Side-chain chemistry of an antibody Fv against a YhbY family RNA-binding protein

The site on this YhbY family RNA-binding protein mixes arginine-rich helical surface with acidic residues and exposed nonpolar side chains. A binder has to accommodate both kinds of charge and cover the nonpolar patches without burying a polar group that has no partner. All structures and binding outcomes described here are computed, and none is measured.

Target sequence: MNDTNSHAPESGSPPRGAWLRRLKGRAQLLEPVLKVGKAGLSPELLAALDEALAQHELVKVRFEHFKERERRKQLAAEMAARTGSHLIQQVGHVAVLFRARPADPQPPGH

Starting Fv: VH: QVQLVQSGAEVKKPGASVKVSCKASGYTFTSPEIHWVRQAPGQGLEWMGYIDPFFGVTKYNEKFRGKATMTSDTSASTAYMELSSLRSDDTAVYYCARYRRGTGFSIYWGQGTTVTVSS VL: DIVMTQSPSTLSASVGDRVTITCKASQDIDDFLAWYQQKPGKAPKLLISDASKLQSGVPSRFSGSGSGTEFTLTISSLQPDDFATYFCQQLQSLPLTFGQGTKLEIK

Backbone model:
């Protein structure tokens, strides 16, 4: 029973294969929690994105002002680079970013 | 360790409201979503919706829109669900649950709060 | 809404038996399915996520399989602690929906 391809890699390497598919599926349930406004990637937005990734690992962001797809693509890549996260999906005005975080504490045997 | 401790049982009359609390410990409360699930006596489980405590974003099962209101108080590490205009068919056990959907899928449940609505 | 249908609704079995509980989705949910165990007066406990991923601390006699629309939970050799009600839940789309449950009773 080898299901390792559907789980996060141990390092910060980009998600791929079955794991990427699973992250995209989980993203379907998310609402955008951050919006990229007229100012673009302001320090305030990037700080909020960094905190959101630490809280949720998987974060959906909406572009409100950037009509050209290539510009949105560039901004999404920059968001990923500047937060040490991975862009796992981009459709229309929405980008989904992923950054693994430490597992929650658990009691022994539970 | 992750714990969700819910408020105690409630007995209410039809037309009243009730607010159930869910206090979290053992993790950063603002992460991740807190879901609410109900179970009527002898029945299955029914998903009611979730709240993201960090952003205050809520998502409701359409069946419970207008019936349930989900809020949170980050300073108290507590999520709340208020049920309004109670009817006898709102009698159920109400659970809060913490869902984590990123690197590792996990779900932690509160102990449940019994709400009884009787005339 | 995605309807989850479990079978059987009640299952009588003896300690040591192999049992199988089936869950059918009204539409393709890939492998976005969880299995729960619930004992009277207690909250549900997650057994299996992603159709087949056994959760930490859950005995290896529990296993899950399936994808698409049909899924099974198998207990290879029943123990006294396993008599409970079992639920599946789809996590493909909102609203999240549960099967109606399968009560596993002592024969």
């Amino acid at each position: 029973m080898n299901d390792t391809n559907s789980h996060a890699p141990e390092s910060g390497s980009p998600p791929r294969g079955a794991w990427l598919r699973r992250l995209k599926g989980r993203a379907q349930l998310l609402e955008p929690v951050l919006k990229v406004g007229k100012a673009g990637l302001s320090p305030e937005l990037l700080a909020a994105l960094d905190e959101a990734l630490a809280q949720h690992e998987l974060v959906k962001v909406r572009f409100e002002h950037f009509k050209e797809r290539e510009r949105r693509k560039q901004l999404a890549a920059e968001m990923a680079a500047r937060t040490g996260s991975h862009l796992i999906q981009q459709v229309g005005h929405v980008a989904v970013l992923f950054r693994a975080r430490p597992a929650d504490p658990q009691p022994p045997g539970h | 360790q992750v714990q969700l401790v819910q408020s105690g049982a409630e007995v209410k009359k039809p037309g009243a409201s009730v607010k159930v609390s869910c206090k979290a410990s053992g993790y950063t409360f603002t992460s991740p979503e807190i879901h609410w699930v109900r179970q009527a006596p002898g029945q299955g489980l029914e998903w009611m919706g979730y709240i993201d405590p960090f952003f205050g974003v809520t998502k409701y099962n359409e069946k419970f829109r207008g019936k349930a209101t989900m809020t949170s108080d980050t300073s108290a590490s507590t999520a709340y669900m208020e049920l309004s205009s109670l009817r006898s068919d709102d009698t159920a056990v109400y659970y809060c649950a913490r869902y984590r959907r990123g690197t590792g899928f996990s779900i932690y449940w509160g102990q449940g709060t019994t709400v009884t609505v009787s005339s | 809404d995605i309807v989850m249908t479990q079978s059987p609704s009640t299952l009588s079995a003896s300690v040591g038996d192999r049992v199988t509980i089936t869950c059918k989705a009204s539409q393709d949910i890939d492998d976005f399915l969880a299995w729960y165990q619930q004992k009277p007066g207690k909250a549900p406990k997650l057994l299996i996520s992603d159709a087949s991923k056994l959760q930490s601390g859950v005995p290896s006699r529990f296993s899950g399989s399936g994808s698409g629309t049909e899924f099974t939970l198998t207990i290879s050799s029943l123990q006294p602690d396993d008599f409970a009600t079992y639920f599946c839940q789809q996590l493909q789309s909102l609203p999240l929906t549960f099967g109606q449950g399968t009560k596993l009773e002592i024969k």

Binder residues are labelled HC (heavy chain) or LC (light chain) and numbered sequentially along each chain.

In the HC p.Arg101Leu design, predicted recognition of the target is improved over the starting Fv. In CDR-H3, the arginine lies against target Leu30, whereas the leucine rests on target Arg26. LC Phe32 also reaches that arginine, although the HC Gly102 backbone loses its hydrogen bond to it and HC Val57 leaves target Glu31. Removing a positive charge near a basic helix plausibly accounts for the gain. The edit is carried forward.

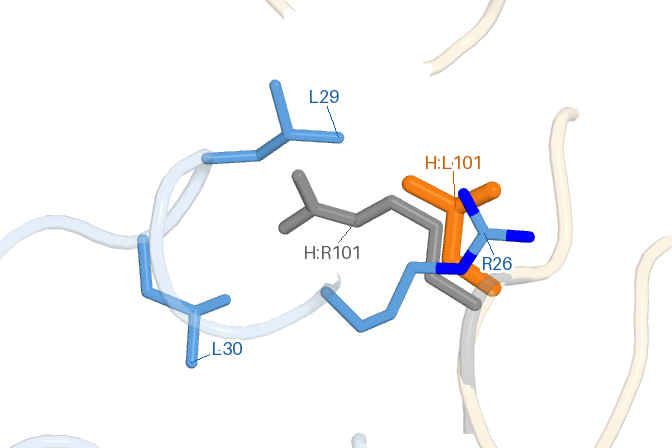
HC p.Arg101Leu with target Arg26, Leu29 and Leu30, showing the old side chain in gray, the new one in orange and target residues in blue. Throughout, dashed lines are the polar contacts of just the one model drawn; the description keeps to bonds found in a majority of the models.

For HC p.Thr30Ser with LC p.Leu96Tyr, the computed verdict is worse binding than the best design so far. The CDR-H1 serine forms a hydrogen bond to target Gln55, which the threonine only grazes. In CDR-L3, the leucine brushes target Leu29, and the larger tyrosine makes only marginal contact with target Arg26 and Leu29. The ring may fit poorly, but the contacts do not explain the loss and neither edit is tested alone. Both are dropped.

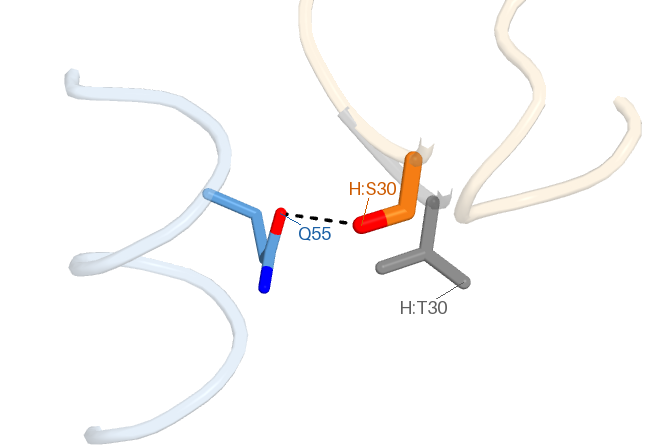
HC p.Thr30Ser with target Gln55.

In silico, the affinity of the LC p.Asp50Arg design declines sharply relative to the best design so far. This CDR-L2 aspartate lies against target Arg22 and forms salt bridges with both it and target Arg26. The variant cannot be placed reliably on the target. Charge reversal probably turns that attraction into repulsion, and the aspartate stays.

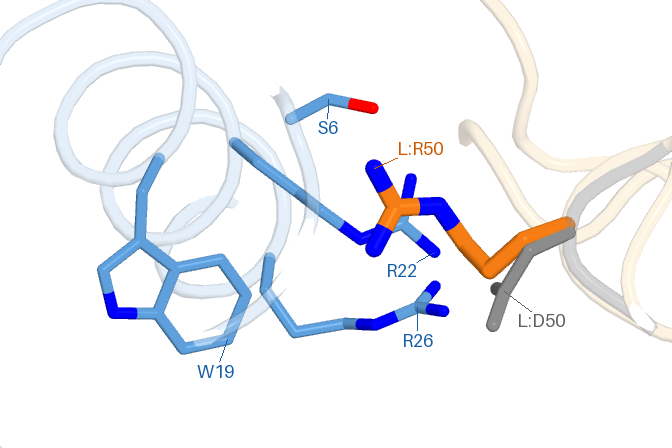
LC p.Asp50Arg laid onto the earlier design's pose, with target Ser6, Trp19, Arg22 and Arg26.

With HC p.Leu101Tyr and LC p.Asp31Gly, predicted affinity is flat. The tyrosine keeps the contact with target Arg26 and extends to target Leu29. In CDR-L1, the glycine gives up a salt bridge to target Arg22 and a hydrogen bond to target Ser6, instead bonding to that arginine through its backbone. Added packing may offset lost charge pairing, or both changes may matter little. Neither is kept.

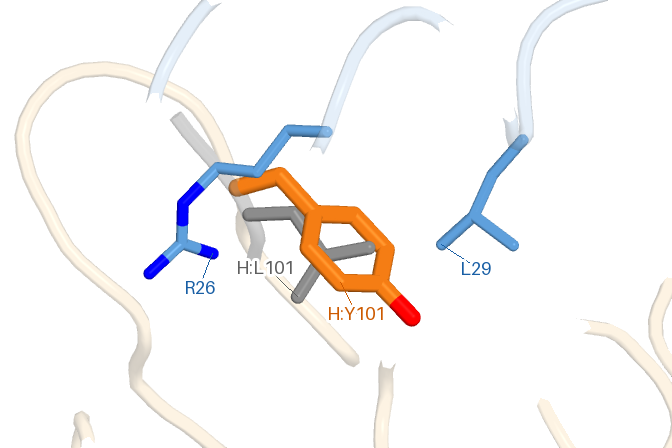
HC p.Leu101Tyr with target Arg26 and Leu29.

What HC p.Phe55Thr does to modelled binding is weaken it greatly. The CDR-H2 phenylalanine covers target Val33, Ala52 and His56, a largely nonpolar patch well suited to an aromatic ring. With threonine, no dependable bound arrangement emerges. The short, polar side chain presumably cannot span this surface, and phenylalanine is retained.

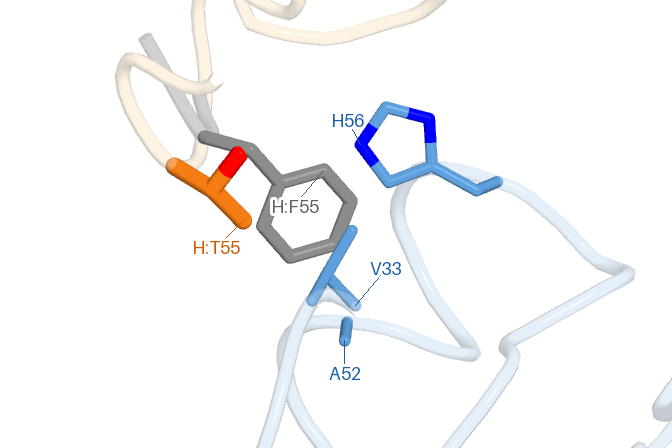
HC p.Phe55Thr with target Val33, Ala52 and His56.

When HC p.Thr30Ser and HC p.Arg100Gly are introduced into the best design so far, predicted binding is essentially unchanged. The serine again bonds to target Gln55. HC Arg100, in CDR-H3, forms a salt bridge with target Asp104 and a hydrogen bond to the target Pro102 backbone, but also sits near the like charge of target Arg101. Glycine makes no lasting contact, and the Fv shifts, bringing HC Tyr50 and HC Leu101 to target Leu29. The arginine's attractions may be roughly cancelled by its repulsion. The pair is not adopted.

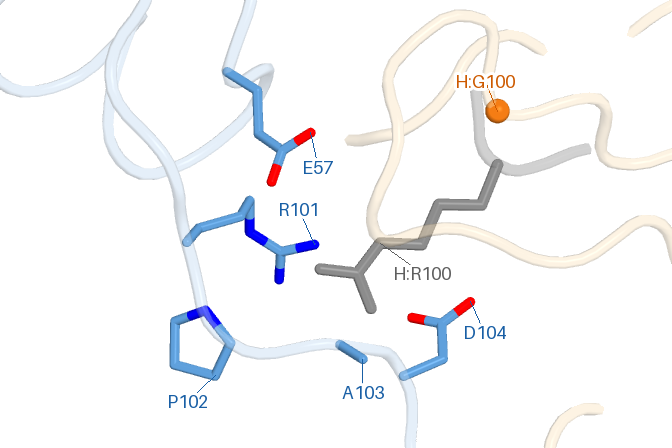
HC p.Arg100Gly with target Glu57, Arg101, Pro102, Ala103 and Asp104.

In the design combining HC p.Tyr50Arg and HC p.Leu101Ser, computed recognition is about equal to that of the best design so far. The CDR-H2 arginine donates a hydrogen bond to the backbone of target Leu29, a residue the tyrosine only skims. The serine loses the leucine's packing on target Arg26 and lightly touches target His56 and Glu57. The edits may compensate for each other, or HC position 101 may depend more on lacking arginine than on having leucine. Neither is carried forward.

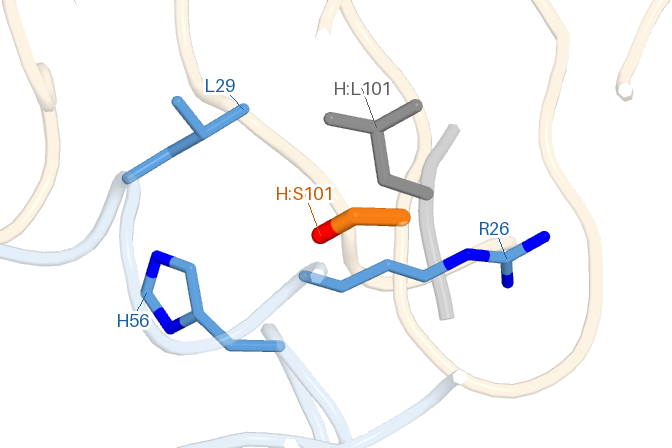
HC p.Leu101Ser with target Arg26, Leu29 and His56.

For HC p.Asp52Tyr, the predicted verdict is steady binding. This CDR-H2 aspartate touches target His56 and forms a hydrogen bond with it, while the tyrosine lies across target Val33 and His56 without that bond. Nearby, HC Phe54 loses contact with target Ala52 and His56, and other residues gain contacts with target Leu29 and Glu31. The exchange appears even, and the aspartate remains.

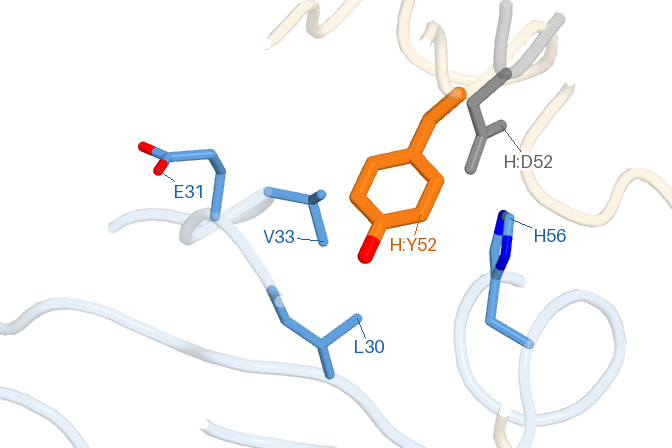
HC p.Asp52Tyr with target Leu30, Glu31, Val33 and His56.

The computed affinity of the LC p.Phe32Asp design falls far below that of the best design so far. The CDR-L1 ring lies along target Arg22, Gly25 and Arg26, where the glycine leaves room for a close approach to the helix. The aspartate variant yields no trustworthy pose and is discarded. A carboxylate might seem suited to the flanking arginines, but this position evidently depends on broad packing that charge cannot replace.

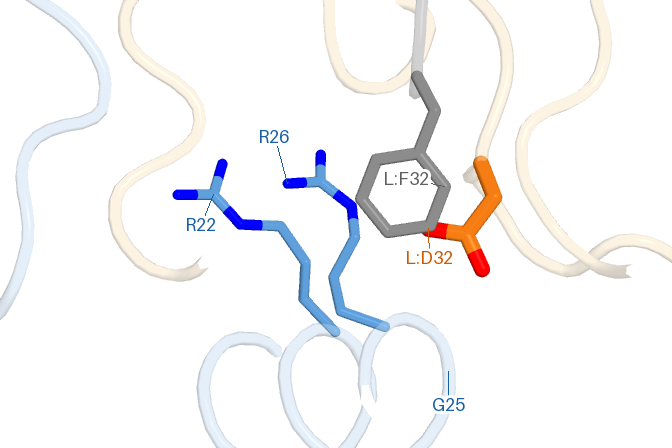
LC p.Phe32Asp with target Arg22, Gly25 and Arg26.

With HC p.Pro32Ala, predicted affinity goes up. Both proline and alanine at this CDR-H1 position make only glancing contact with target His56, so direct contact does not explain the gain. The adjacent HC Ser31 acquires a backbone hydrogen bond to target Arg101 and HC Val57 regains target Glu31, while LC Phe32 loses target Arg26. Release from proline's ring constraint may let the loop settle more favorably. The edit joins HC p.Arg101Leu in the best design so far.

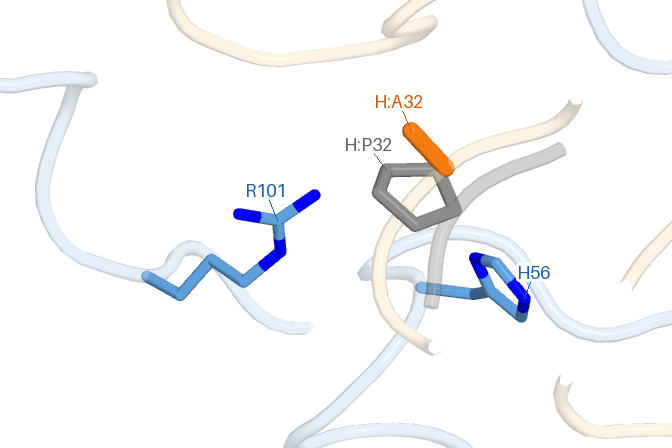
HC p.Pro32Ala with target His56 and Arg101.

HC p.Thr103Tyr leaves modelled binding about as it is. The CDR-H3 threonine forms hydrogen bonds to target Glu57 through both side chain and backbone. Tyrosine keeps the backbone bond and spreads over target Ala8, Pro9, Trp19, Glu57 and Phe98. The wider contact may only repay the lost side-chain bond, and the edit is not kept.

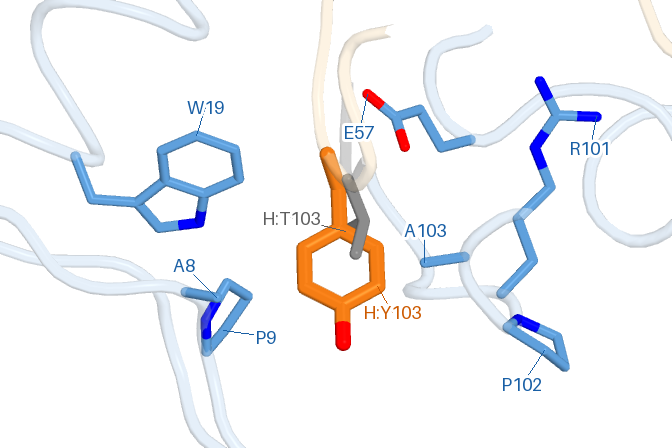
HC p.Thr103Tyr with target residues including Ala8, Pro9, Trp19 and Glu57.

When HC p.Val57Thr is introduced, predicted binding is essentially unchanged. The CDR-H2 valine rests against target Glu31, whereas the similarly shaped but more polar threonine has no persistent partner. This contact comes and goes among designs and probably contributes little. Valine stays.

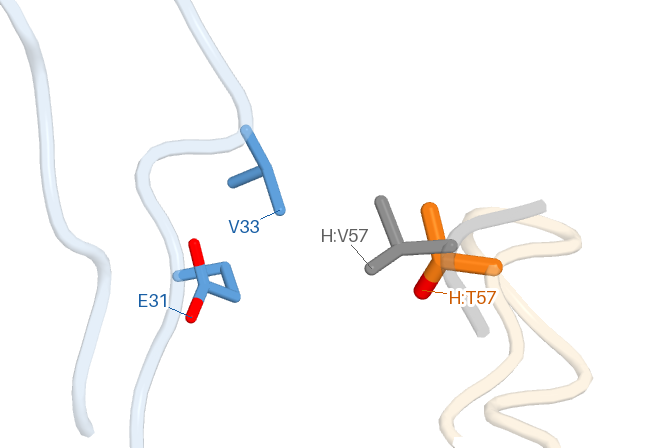
HC p.Val57Thr with target Glu31 and Val33.

In the HC p.Ala32Trp design, predicted recognition is much poorer than in the best design so far. Where alanine scarcely reaches target His56, tryptophan lies against target Asp104 and forms a hydrogen bond to it. HC Arg100 loses its bonds to target Asp104 and Pro102, and HC Ser31 trades its backbone bond to target Arg101 for a hydrogen bond to target Gln55. The bulky indole seems to disturb the surrounding loops at a cost its own contacts cannot cover. Alanine is retained.

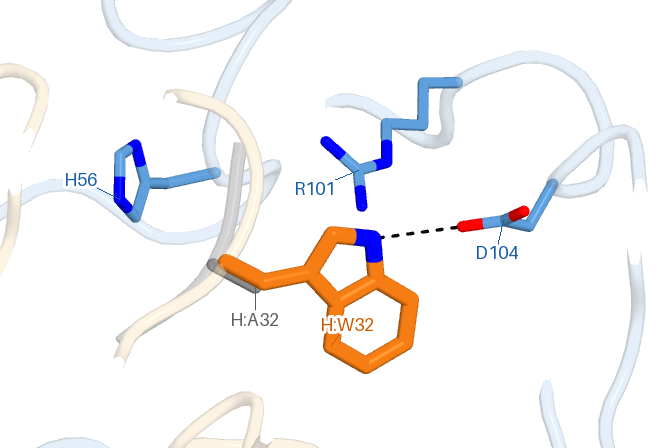
HC p.Ala32Trp with target His56, Arg101 and Asp104.

For HC p.Ser31Asp with HC p.Val57Ile, the computed verdict is steady binding. The CDR-H1 aspartate replaces the serine's backbone hydrogen bond to target Arg101 with a salt bridge, and the isoleucine contacts target Val33 in place of target Glu31. Each edit swaps one interaction for another, and the new salt bridge may gain little once the cost of shedding water is paid. Neither is adopted.

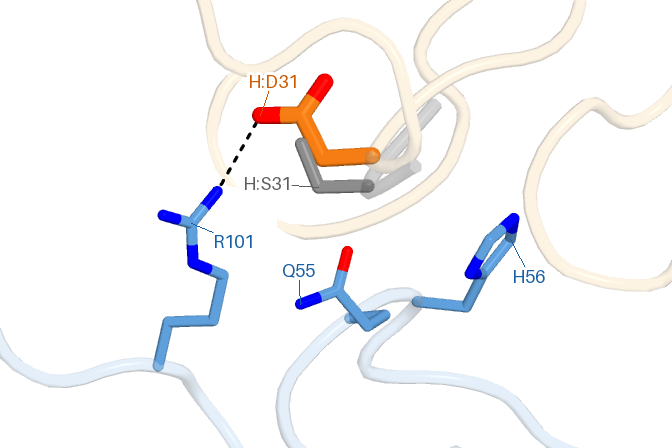
HC p.Ser31Asp with target Gln55, His56 and Arg101.

In silico, the affinity of the LC p.Asp30His design is on par with the best design so far. The CDR-L1 aspartate forms a salt bridge with target Arg21, while histidine finds no stable contact. LC Asp31 also pairs with that arginine in the best design so far, which may make the lost bridge dispensable. The edit is set aside.

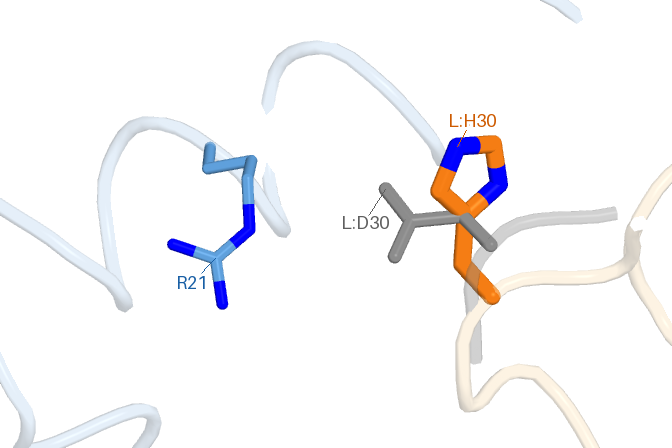
LC p.Asp30His with target Arg21.

With HC p.Arg100Glu and LC p.Asp31Glu, predicted affinity goes up. HC Arg100 forms salt bridges with target Glu57 and Asp104 but lies near target Arg101, and the glutamate replacing it holds no consistent contact. LC Glu31 keeps the aspartate's bridge to target Arg21 but not the one to target Arg22. The Fv repositions, so that HC Glu33 pairs with target Arg26, HC Tyr99 packs against the same arginine and HC Leu101 reaches target Trp19, while HC Thr103 loses its bonds to target Glu57. The gain plausibly comes from this rearrangement, though it cannot be assigned to either edit alone. Both are carried forward.

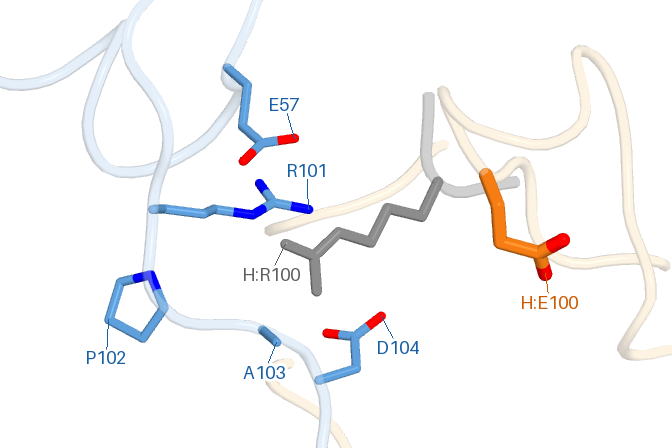
HC p.Arg100Glu with target Glu57, Arg101, Pro102, Ala103 and Asp104.

What HC p.Tyr99Glu does to modelled binding is weaken it severely. The CDR-H3 tyrosine lies against target Arg26, and the glutamate variant has no well-defined binding mode. Since that arginine already pairs with HC Glu33, another carboxylate may crowd negative charges together while removing useful aromatic packing. The edit is rejected.

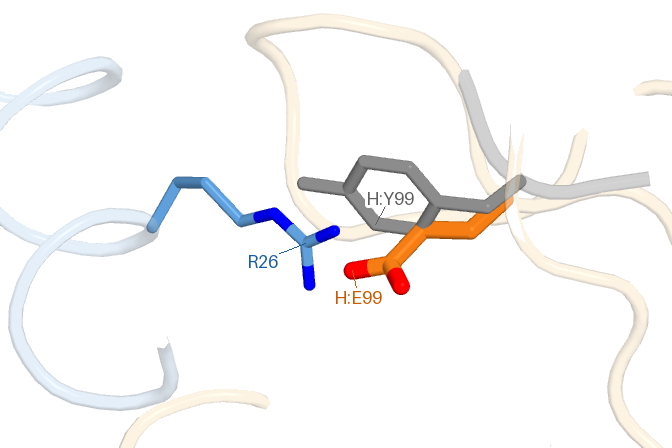
HC p.Tyr99Glu laid onto the earlier design's pose, with target Arg26.

The best design overall carries HC p.Pro32Ala, HC p.Arg100Glu, HC p.Arg101Leu and LC p.Asp31Glu. Its predicted binding is far better than that of the starting Fv, and its interface is modelled with confidence.

Final Fv: VH: QVQLVQSGAEVKKPGASVKVSCKASGYTFTSAEIHWVRQAPGQGLEWMGYIDPFFGVTKYNEKFRGKATMTSDTSASTAYMELSSLRSDDTAVYYCARYELGTGFSIYWGQGTTVTVSS VL: DIVMTQSPSTLSASVGDRVTITCKASQDIDEFLAWYQQKPGKAPKLLISDASKLQSGVPSRFSGSGSGTEFTLTISSLQPDDFATYFCQQLQSLPLTFGQGTKLEIK

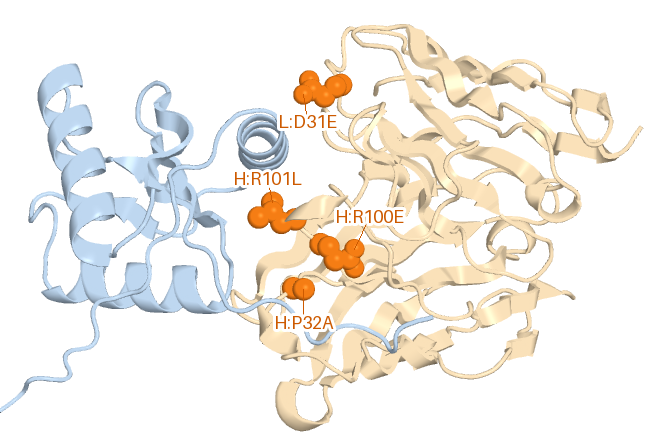
The final complex, with the target in pale blue, the binder in pale orange and side chains that differ from the start as orange spheres.

The predictions favor aromatic packing at HC Phe55 on target Val33, Ala52 and His56, at LC Phe32 on target Arg22 and Gly25, and at HC Tyr99 on target Arg26. They also favor an acid at LC position 50 facing target Arg22, accompanied in the final model by HC Glu33 and LC Glu31 pairing with target Arg26 and Arg21. HC position 101 does better uncharged, with leucine finally nestled among target Trp19, Leu23, Arg26 and Phe98, and HC position 32 suits a small residue such as alanine. Glutamate at HC position 100 is favored together with LC Glu31, while HC positions 52, 57 and 103 and LC position 30 tolerate the replacements tried. The changes to avoid, on these predictions, are arginine at LC position 50 or HC position 101, proline or great bulk at HC position 32, and exchanging the key rings for smaller polar or acidic side chains, even beside a target arginine.